Engineer: The target is a SAM domain-containing protein from Entelegynae: MTNKNCVSPANSNKDSDNSTNTNARPKLVFFWTNAEVLKWLRRHCEEYHTLYASLFLENDITGRSLLKMNDSTLERMGIKEKGHREVICTEILKLKLKSDILELKDLQKKKGEAL

The starting nanobody is: QVQLVESGGGLVQAGGSLRLSCAASGSISSFNIMGWYRQAPGKERELVAAITSVGRIVYADSVKGRFTISRDNAKNTVYLQMNSLKPEDTAVYYCNFEQLDTSDDDDEFDDYWGKGTPVTVSS

Co-folded model of the target and the binder:
């Protein structure tokens, strides 16, 4: 149960797996606080939340930071298991793709409103 | 409301090639991500490659340079060209489709999976 590609119904932008009020969660990942990053990690990769939440907290990893992370930055942060870094990097890549889609939708909505 | 139809798997010798296809049908949003995951016996399902409706692509490190993902938006079909296959690529390959639910404004993705197509790479 080390790297499940994380739970498929949970996407990076919502609290569908808990009852937390959505008005405390920014839609765009770029604006996520450390708390929202940790919630994402728990929801998508509970095992790695258990192992590494303290590292994400100590380094104050925000959504802005999360989107820039790669294998090298995860290792420097203290995640020494290559297999674990690969899973986390994969989840970050998936998050980037969804964030790009949401940003495109937002830009198209604003263009329509400007008419 | 989205159905996925996979094809193209099978048995191949190491060094060979296969091409997987997955066609999505039903209520398709213009804001979607199509991709391929795989699951080897005794392992967790892992991302292989994904492509957005606007052409942004990601690959797992293990397949970069050997696998190519592409899509035909007119057919809502994603392809995975797998070259230089290794025994370690043996797995069940699953088509994945994620799209924004256009019926509300909560920016949630709906997630759909194919039934899987086995790929066996013999040495």

These structures and binding effects are model predictions, so experiments might show something different.

The first variant changes binder Asp107 to His, numbering sequentially along each chain. This CDR3 aspartate touches target Leu102 and forms salt bridges with Lys27 and Lys105. What happens?

Analyst: Predicted affinity is about the same, so the starting sequence remains the working design. Histidine touches target Lys27 and Leu102 but makes neither salt bridge, suggesting those charge pairs add little.

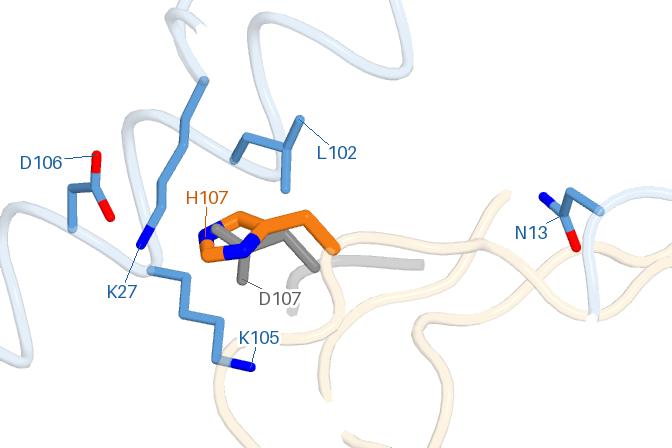
Binder Asp107 to His, with the old side chain gray, the new one orange, and target residues including Lys27, Leu102 and Lys105 blue. Throughout, dashed lines are the polar contacts of just the one model drawn; some don't hold up in repeat predictions, and the text doesn't count them.

Engineer: What about binder Tyr59 to Pro in CDR2 with Glu108 to Phe in CDR3? The originals only graze target Leu93 and Asp15, respectively.

Analyst: Predicted affinity is lower. Neither replacement keeps a steady contact, and the binder shifts. Proline may distort the backbone, but either mutation could be responsible.

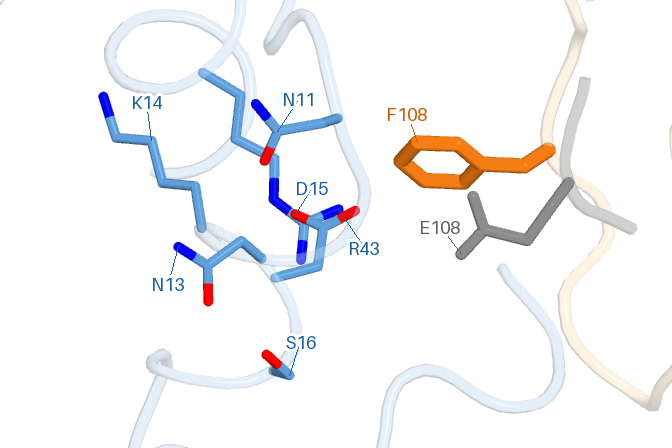
Binder Glu108 to Phe near target Lys14 and Asp15.

Engineer: Binder Val58, in CDR2, rests against target Leu93 and Leu97. How does Val58 to Lys fare?

Analyst: It is a comparable predicted binder. Lysine keeps both leucine contacts, probably through its hydrocarbon stem, and reaches target Lys96. The pose shifts: binder Phe31 loses packing while binder Lys43 pairs with target Glu86, so gains may offset losses.

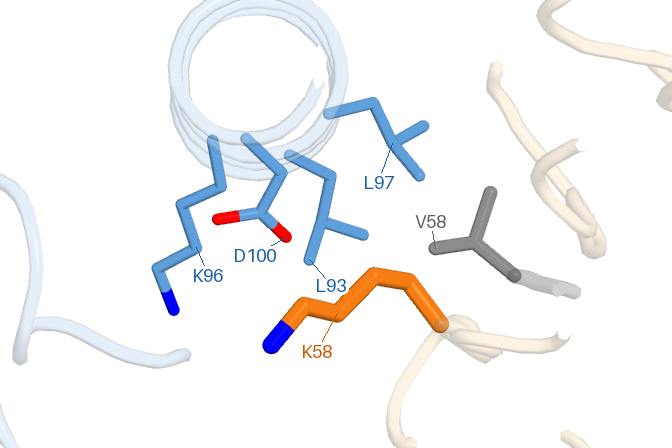
Binder Val58 to Lys beside target Leu93, Lys96 and Leu97.

Engineer: And binder Phe31 to Gln with Asp111 to Ser? The CDR1 ring covers target Ile101, Leu104, Lys105 and Gln108, while the CDR3 aspartate brushes Pro9.

Analyst: Predicted affinity hardly moves. Glutamine retains only target Ile101, and serine has no stable partner, so the ring's broad coverage appears dispensable here.

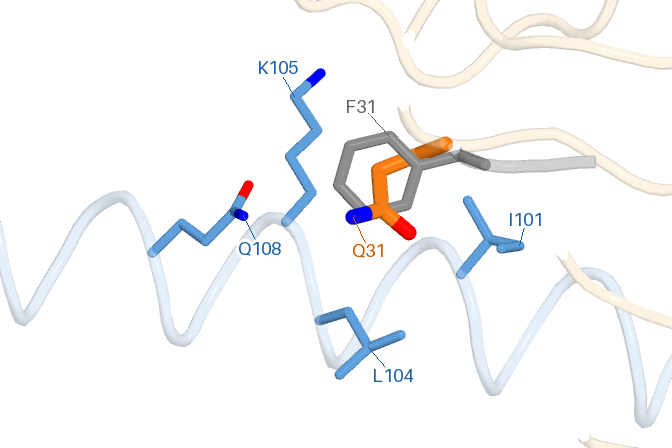
Binder Phe31 to Gln with target Ile101, Leu104, Lys105 and Gln108.

Engineer: Next is binder Ala50 to Arg with Phe109 to Leu. The CDR2 alanine lightly touches target Leu97, and the CDR3 phenylalanine lies against Lys98, Ile101 and Leu102.

Analyst: This is a far poorer predicted binder, with no reliable placement on the target. A long, charged arginine may not fit beside target Leu97, though this variant cannot separate the mutations.

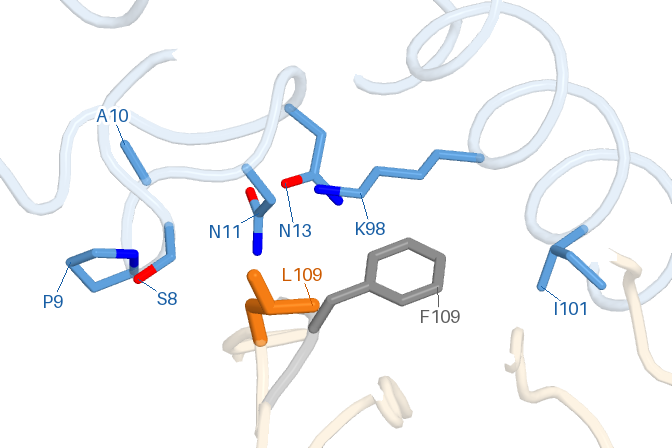
Binder Phe109 to Leu, overlaid on the earlier design's pose, near target Lys98 and Ile101.

Engineer: Binder Thr52, in CDR2, contacts target Leu97 and Ile101. What does Thr52 to Tyr do?

Analyst: It leaves predicted affinity roughly level. Tyrosine meets target Lys94 and Leu97 in a shifted pose, where binder Phe31 loses packing and binder Asn32 and Val54 pick up target Ile101. The interface seems to accommodate the ring by rearranging.

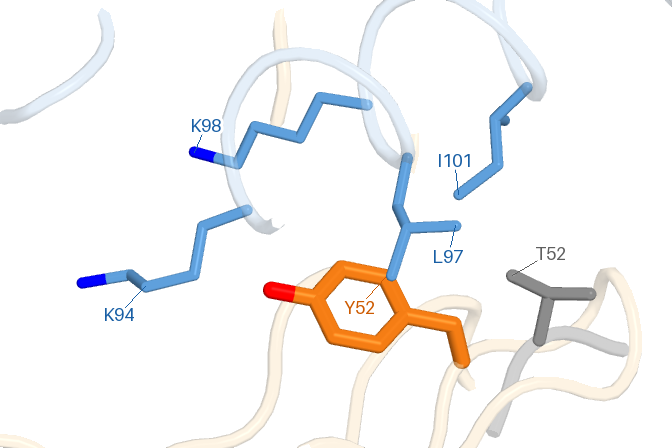
Binder Thr52 to Tyr among target Lys94, Leu97, Lys98 and Ile101.

Engineer: How about binder Phe109 to Glu with Asp111 to Thr? That replaces the ring on target Lys98, Ile101 and Leu102, and the aspartate skimming Pro9.

Analyst: Predicted affinity is lower. Glutamate scarcely reaches target Lys98, threonine grazes Asn11, and binder Phe31 loses target Ile101. A carboxylate probably suits this largely nonpolar patch poorly, although both mutations may contribute.

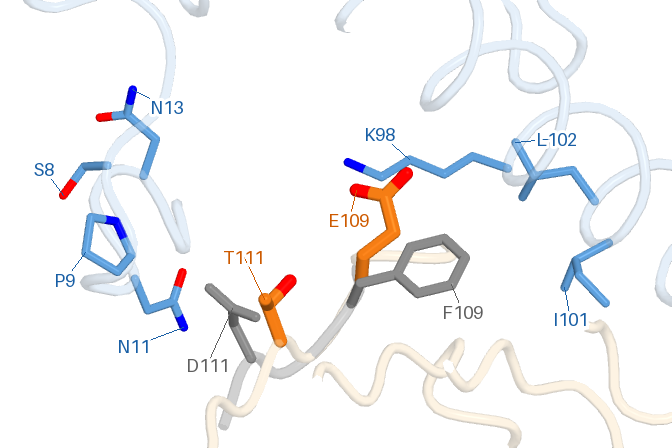
Binder Phe109 to Glu and Asp111 to Thr near target Pro9, Asn11, Lys98 and Ile101.

Engineer: Binder Ile33, in CDR1, sits against target Leu97, Lys98 and Ile101. What follows from Ile33 to Pro, plus Glu108 to Thr at the faint contact with target Asp15?

Analyst: Predicted affinity is much lower, and no dependable pose emerges. Proline could both remove packing and bend CDR1, but its effect isn't isolated.

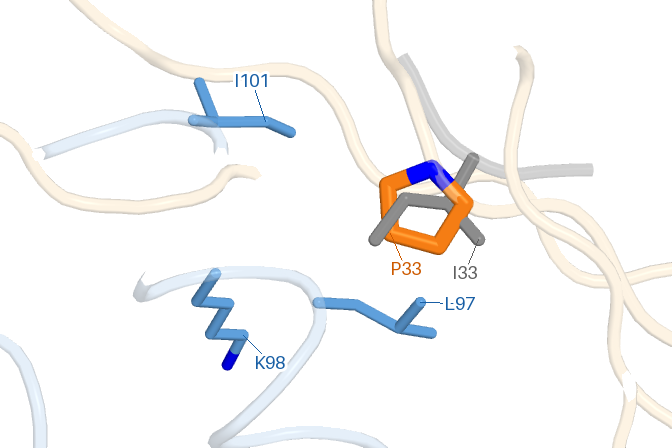
Binder Ile33 to Pro with target Leu97, Lys98 and Ile101.

Engineer: And binder Ile33 to Val alone, against that same patch?

Analyst: That gives a poorer predicted binder. Valine keeps target Leu97 and Ile101 but loses Lys98, suggesting that isoleucine's extra carbon helps fill the space.

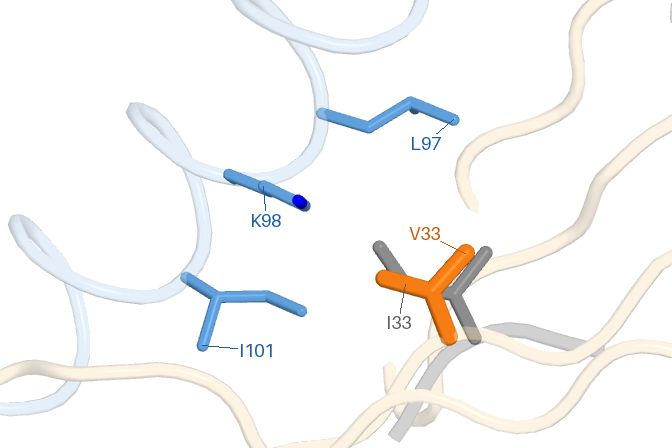
Binder Ile33 to Val with target Leu97, Lys98 and Ile101.

Engineer: What about binder Phe31 to Val with Phe109 to Val? Both rings touch target Ile101, the first extending toward Gln108 and the second toward Lys98.

Analyst: Predicted affinity is far lower, and the binder's position becomes uncertain. Shortening both side chains may remove too much packing along the target helix at once.

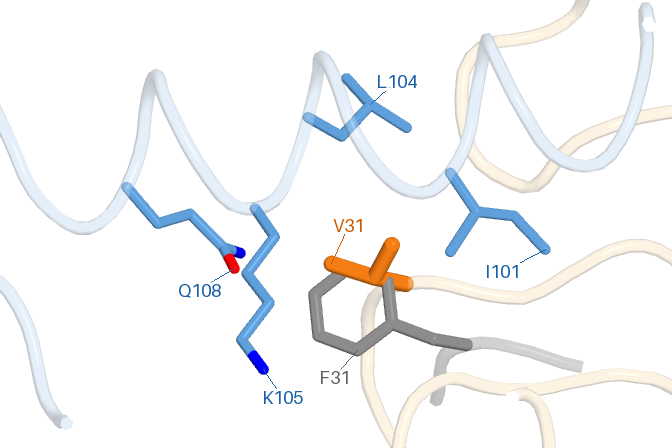
Binder Phe31 to Val beside target Ile101, Leu104, Lys105 and Gln108.

Engineer: How does binder Thr52 to Val fare, where threonine meets target Leu97 and Ile101?

Analyst: It is a poorer predicted binder. Valine touches the same residues, so the contacts don't explain it. The two side chains have similar shapes, which hints at a role for threonine's hydroxyl.

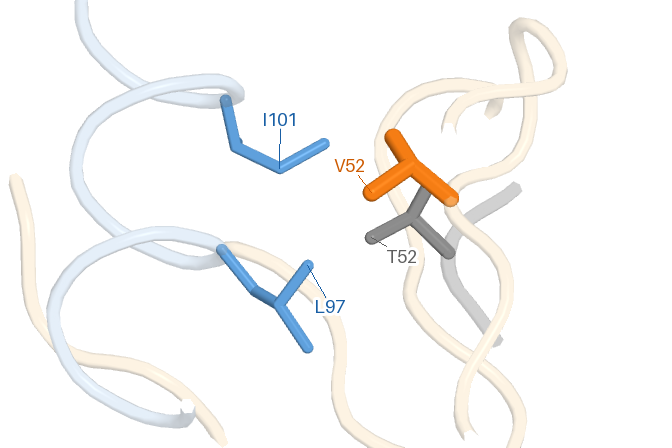
Binder Thr52 to Val beside target Leu97 and Ile101.

Engineer: Next come binder Tyr59 to Phe and Phe109 to Tyr. The former residue brushes target Leu93, and the latter covers Lys98, Ile101 and Leu102.

Analyst: Predicted affinity is lower. Binder Phe59 still grazes target Leu93. In a shifted pose, binder Tyr109 touches target Lys98 and hydrogen-bonds to its backbone, but leaves Ile101 and Leu102. Binder Asp104 gains a backbone hydrogen bond to target Lys105. The new bonds apparently don't compensate for the rearrangement.

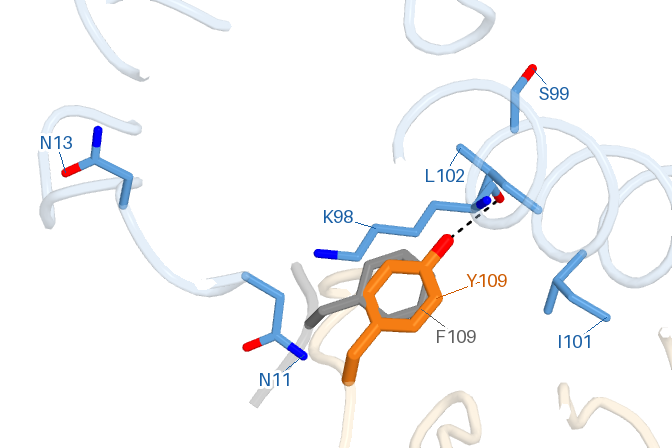
Binder Phe109 to Tyr near target Lys98, Ile101 and Leu102.

Engineer: And binder Val58 to Ile with Glu98 to Asp? The valine contacts target Leu93 and Leu97, while the CDR3 glutamate forms a salt bridge with target Lys98.

Analyst: Predicted affinity is essentially unchanged. Both replacements preserve those contacts, probably because they preserve the chemistry. The working design is still the starting sequence.

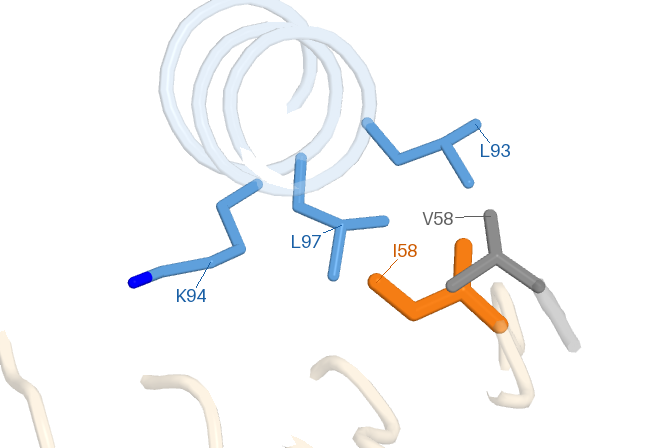
Binder Val58 to Ile with target Leu93, Lys94 and Leu97.

Engineer: What about binder Val54 to Ser with Asp111 to Arg? The CDR2 valine leans on target Leu104, and the aspartate skims Pro9.

Analyst: Predicted affinity is higher, and both mutations enter the working design. Serine only grazes target Leu104, and arginine has no steady partner. Binder Asp101 and Asp104 gain backbone hydrogen bonds to target Lys105, while binder Phe31 loses target Ile101. The benefit may come indirectly from CDR3 settling differently, but neither mutation can take sole credit.

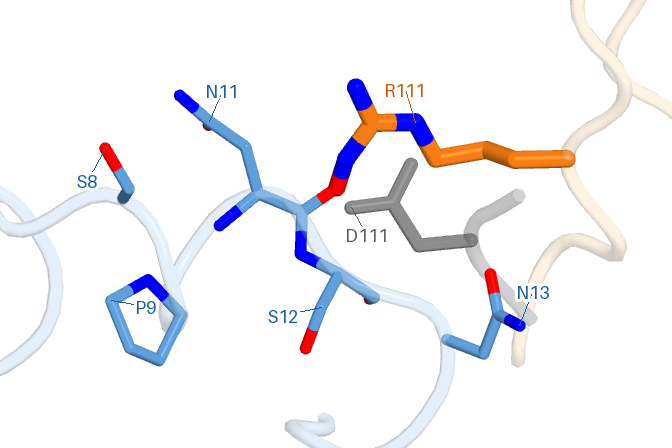
Binder Asp111 to Arg near target Pro9, Asn11 and Asn13.

Engineer: Now binder Leu100 to Arg with Asp101 to Asn, both in CDR3? The leucine contacts target Ile101, Leu102 and Lys105, and the aspartate has that backbone bond to Lys105.

Analyst: The variant is a much poorer predicted binder, without a trustworthy pose. Arginine would put positive charge against nonpolar residues and beside a lysine, a plausible cause, though the asparagine may also matter.

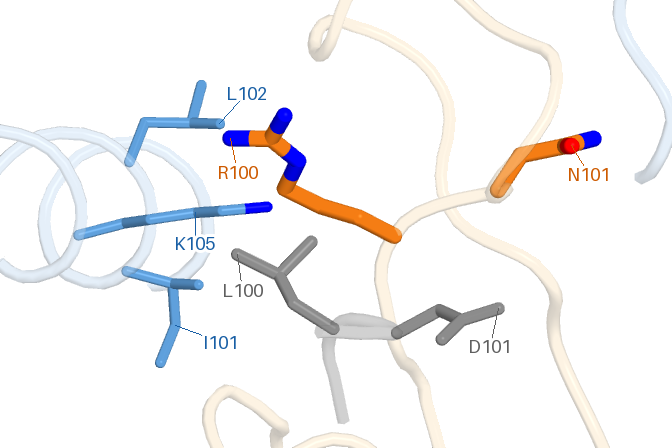
Binder Leu100 to Arg and Asp101 to Asn with target Ile101, Leu102 and Lys105.

Engineer: What does binder Phe109 to Leu do alone, replacing the ring against target Lys98, Ile101 and Leu102?

Analyst: It makes a better predicted binder and joins the working design. Leucine touches only target Lys98, which loses its packing with binder Ile33 and its salt bridge with binder Glu98. These losses don't explain the gain. The result does point toward binder Ala50 to Arg as the problem in the earlier pairing, although the surrounding sequence now differs.

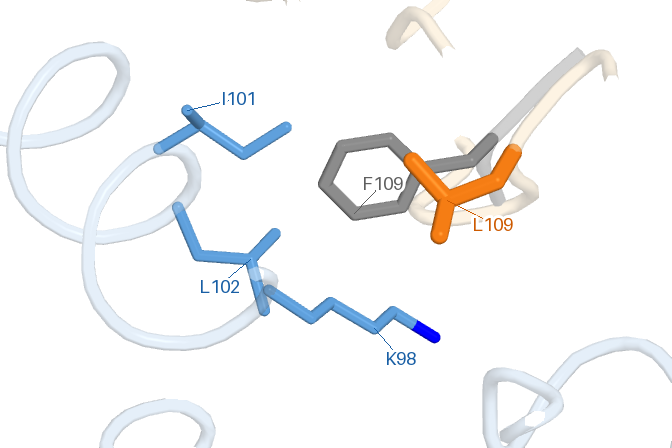
Binder Phe109 to Leu beside target Lys98, Ile101 and Leu102.

Engineer: Binder Ile33 now contacts target Leu97 and Ile101. How about Ile33 to Tyr?

Analyst: Predicted affinity is lower. The binder adopts a different pose, with tyrosine on target Thr90 and Lys94. The ring is probably too bulky for isoleucine's place.

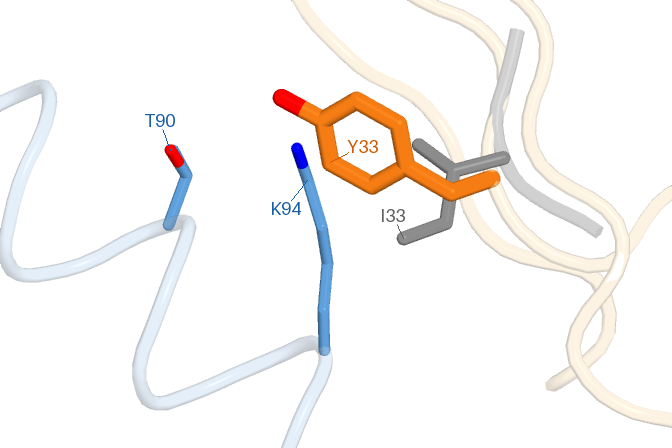
Binder Ile33 to Tyr near target Thr90 and Lys94, with the old binder overlaid on the new pose.

Engineer: And binder Tyr59 to Phe alone, at its glancing contact with target Leu93?

Analyst: Predicted affinity stays about level, so the mutation isn't kept. Phenylalanine makes the same light contact, suggesting the hydroxyl matters little.

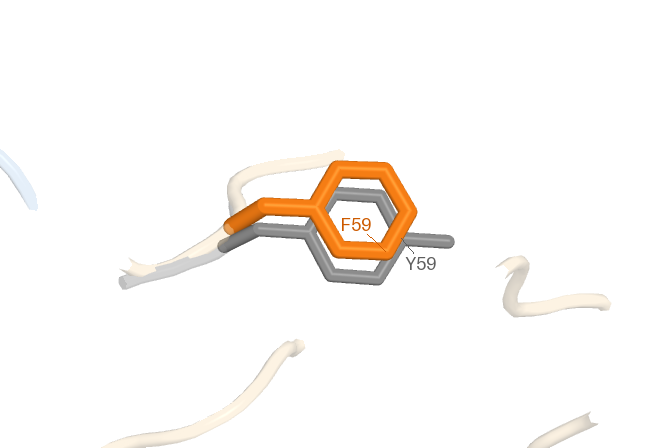
Binder Tyr59 to Phe, with no target residue close enough to draw.

Engineer: Which design comes out best overall?

Analyst: The one carrying Val54 to Ser, Phe109 to Leu and Asp111 to Arg, a far better predicted binder than the start, with a confidently modelled interface: QVQLVESGGGLVQAGGSLRLSCAASGSISSFNIMGWYRQAPGKERELVAAITSSGRIVYADSVKGRFTISRDNAKNTVYLQMNSLKPEDTAVYYCNFEQLDTSDDDDELDRYWGKGTPVTVSS

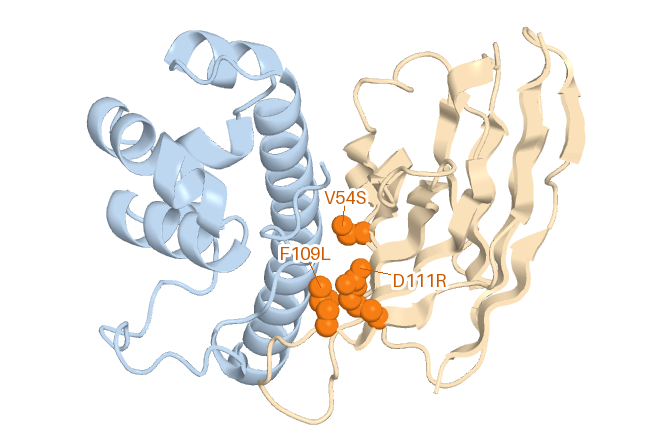
The final complex, with the target pale blue, the binder pale orange and the mutated side chains as orange spheres.

Engineer: So what does this target want from a binder?

Analyst: The predictions favor nonpolar coverage of the target's helical Leu93, Leu97, Ile101, Leu102 and Leu104. On the binder, that means isoleucine at 33, valine or similar at 58, and probably leucine at 100 and a small residue at 50. Binder Phe31 covers target Leu104 but appears replaceable, and leucine is preferred to phenylalanine at binder position 109, against target Lys98.

Polar contacts surround that patch in the final model. Binder Thr52 and Ser54 hydrogen-bond to target Asp100, which also pairs with binder Arg56. Binder Asp105, Asp107 and Glu108 form salt bridges with target Lys109, Lys27 and Lys14, respectively, and CDR3 makes backbone hydrogen bonds to target Lys105.

The predictions disfavor shrinking or enlarging binder Ile33 and replacing Thr52 with valine. Less certainly, since these mutations come in pairs, they argue against arginine at binder position 50 or 100, glutamate or tyrosine at 109, proline at 33 or 59, and valine at both 31 and 109.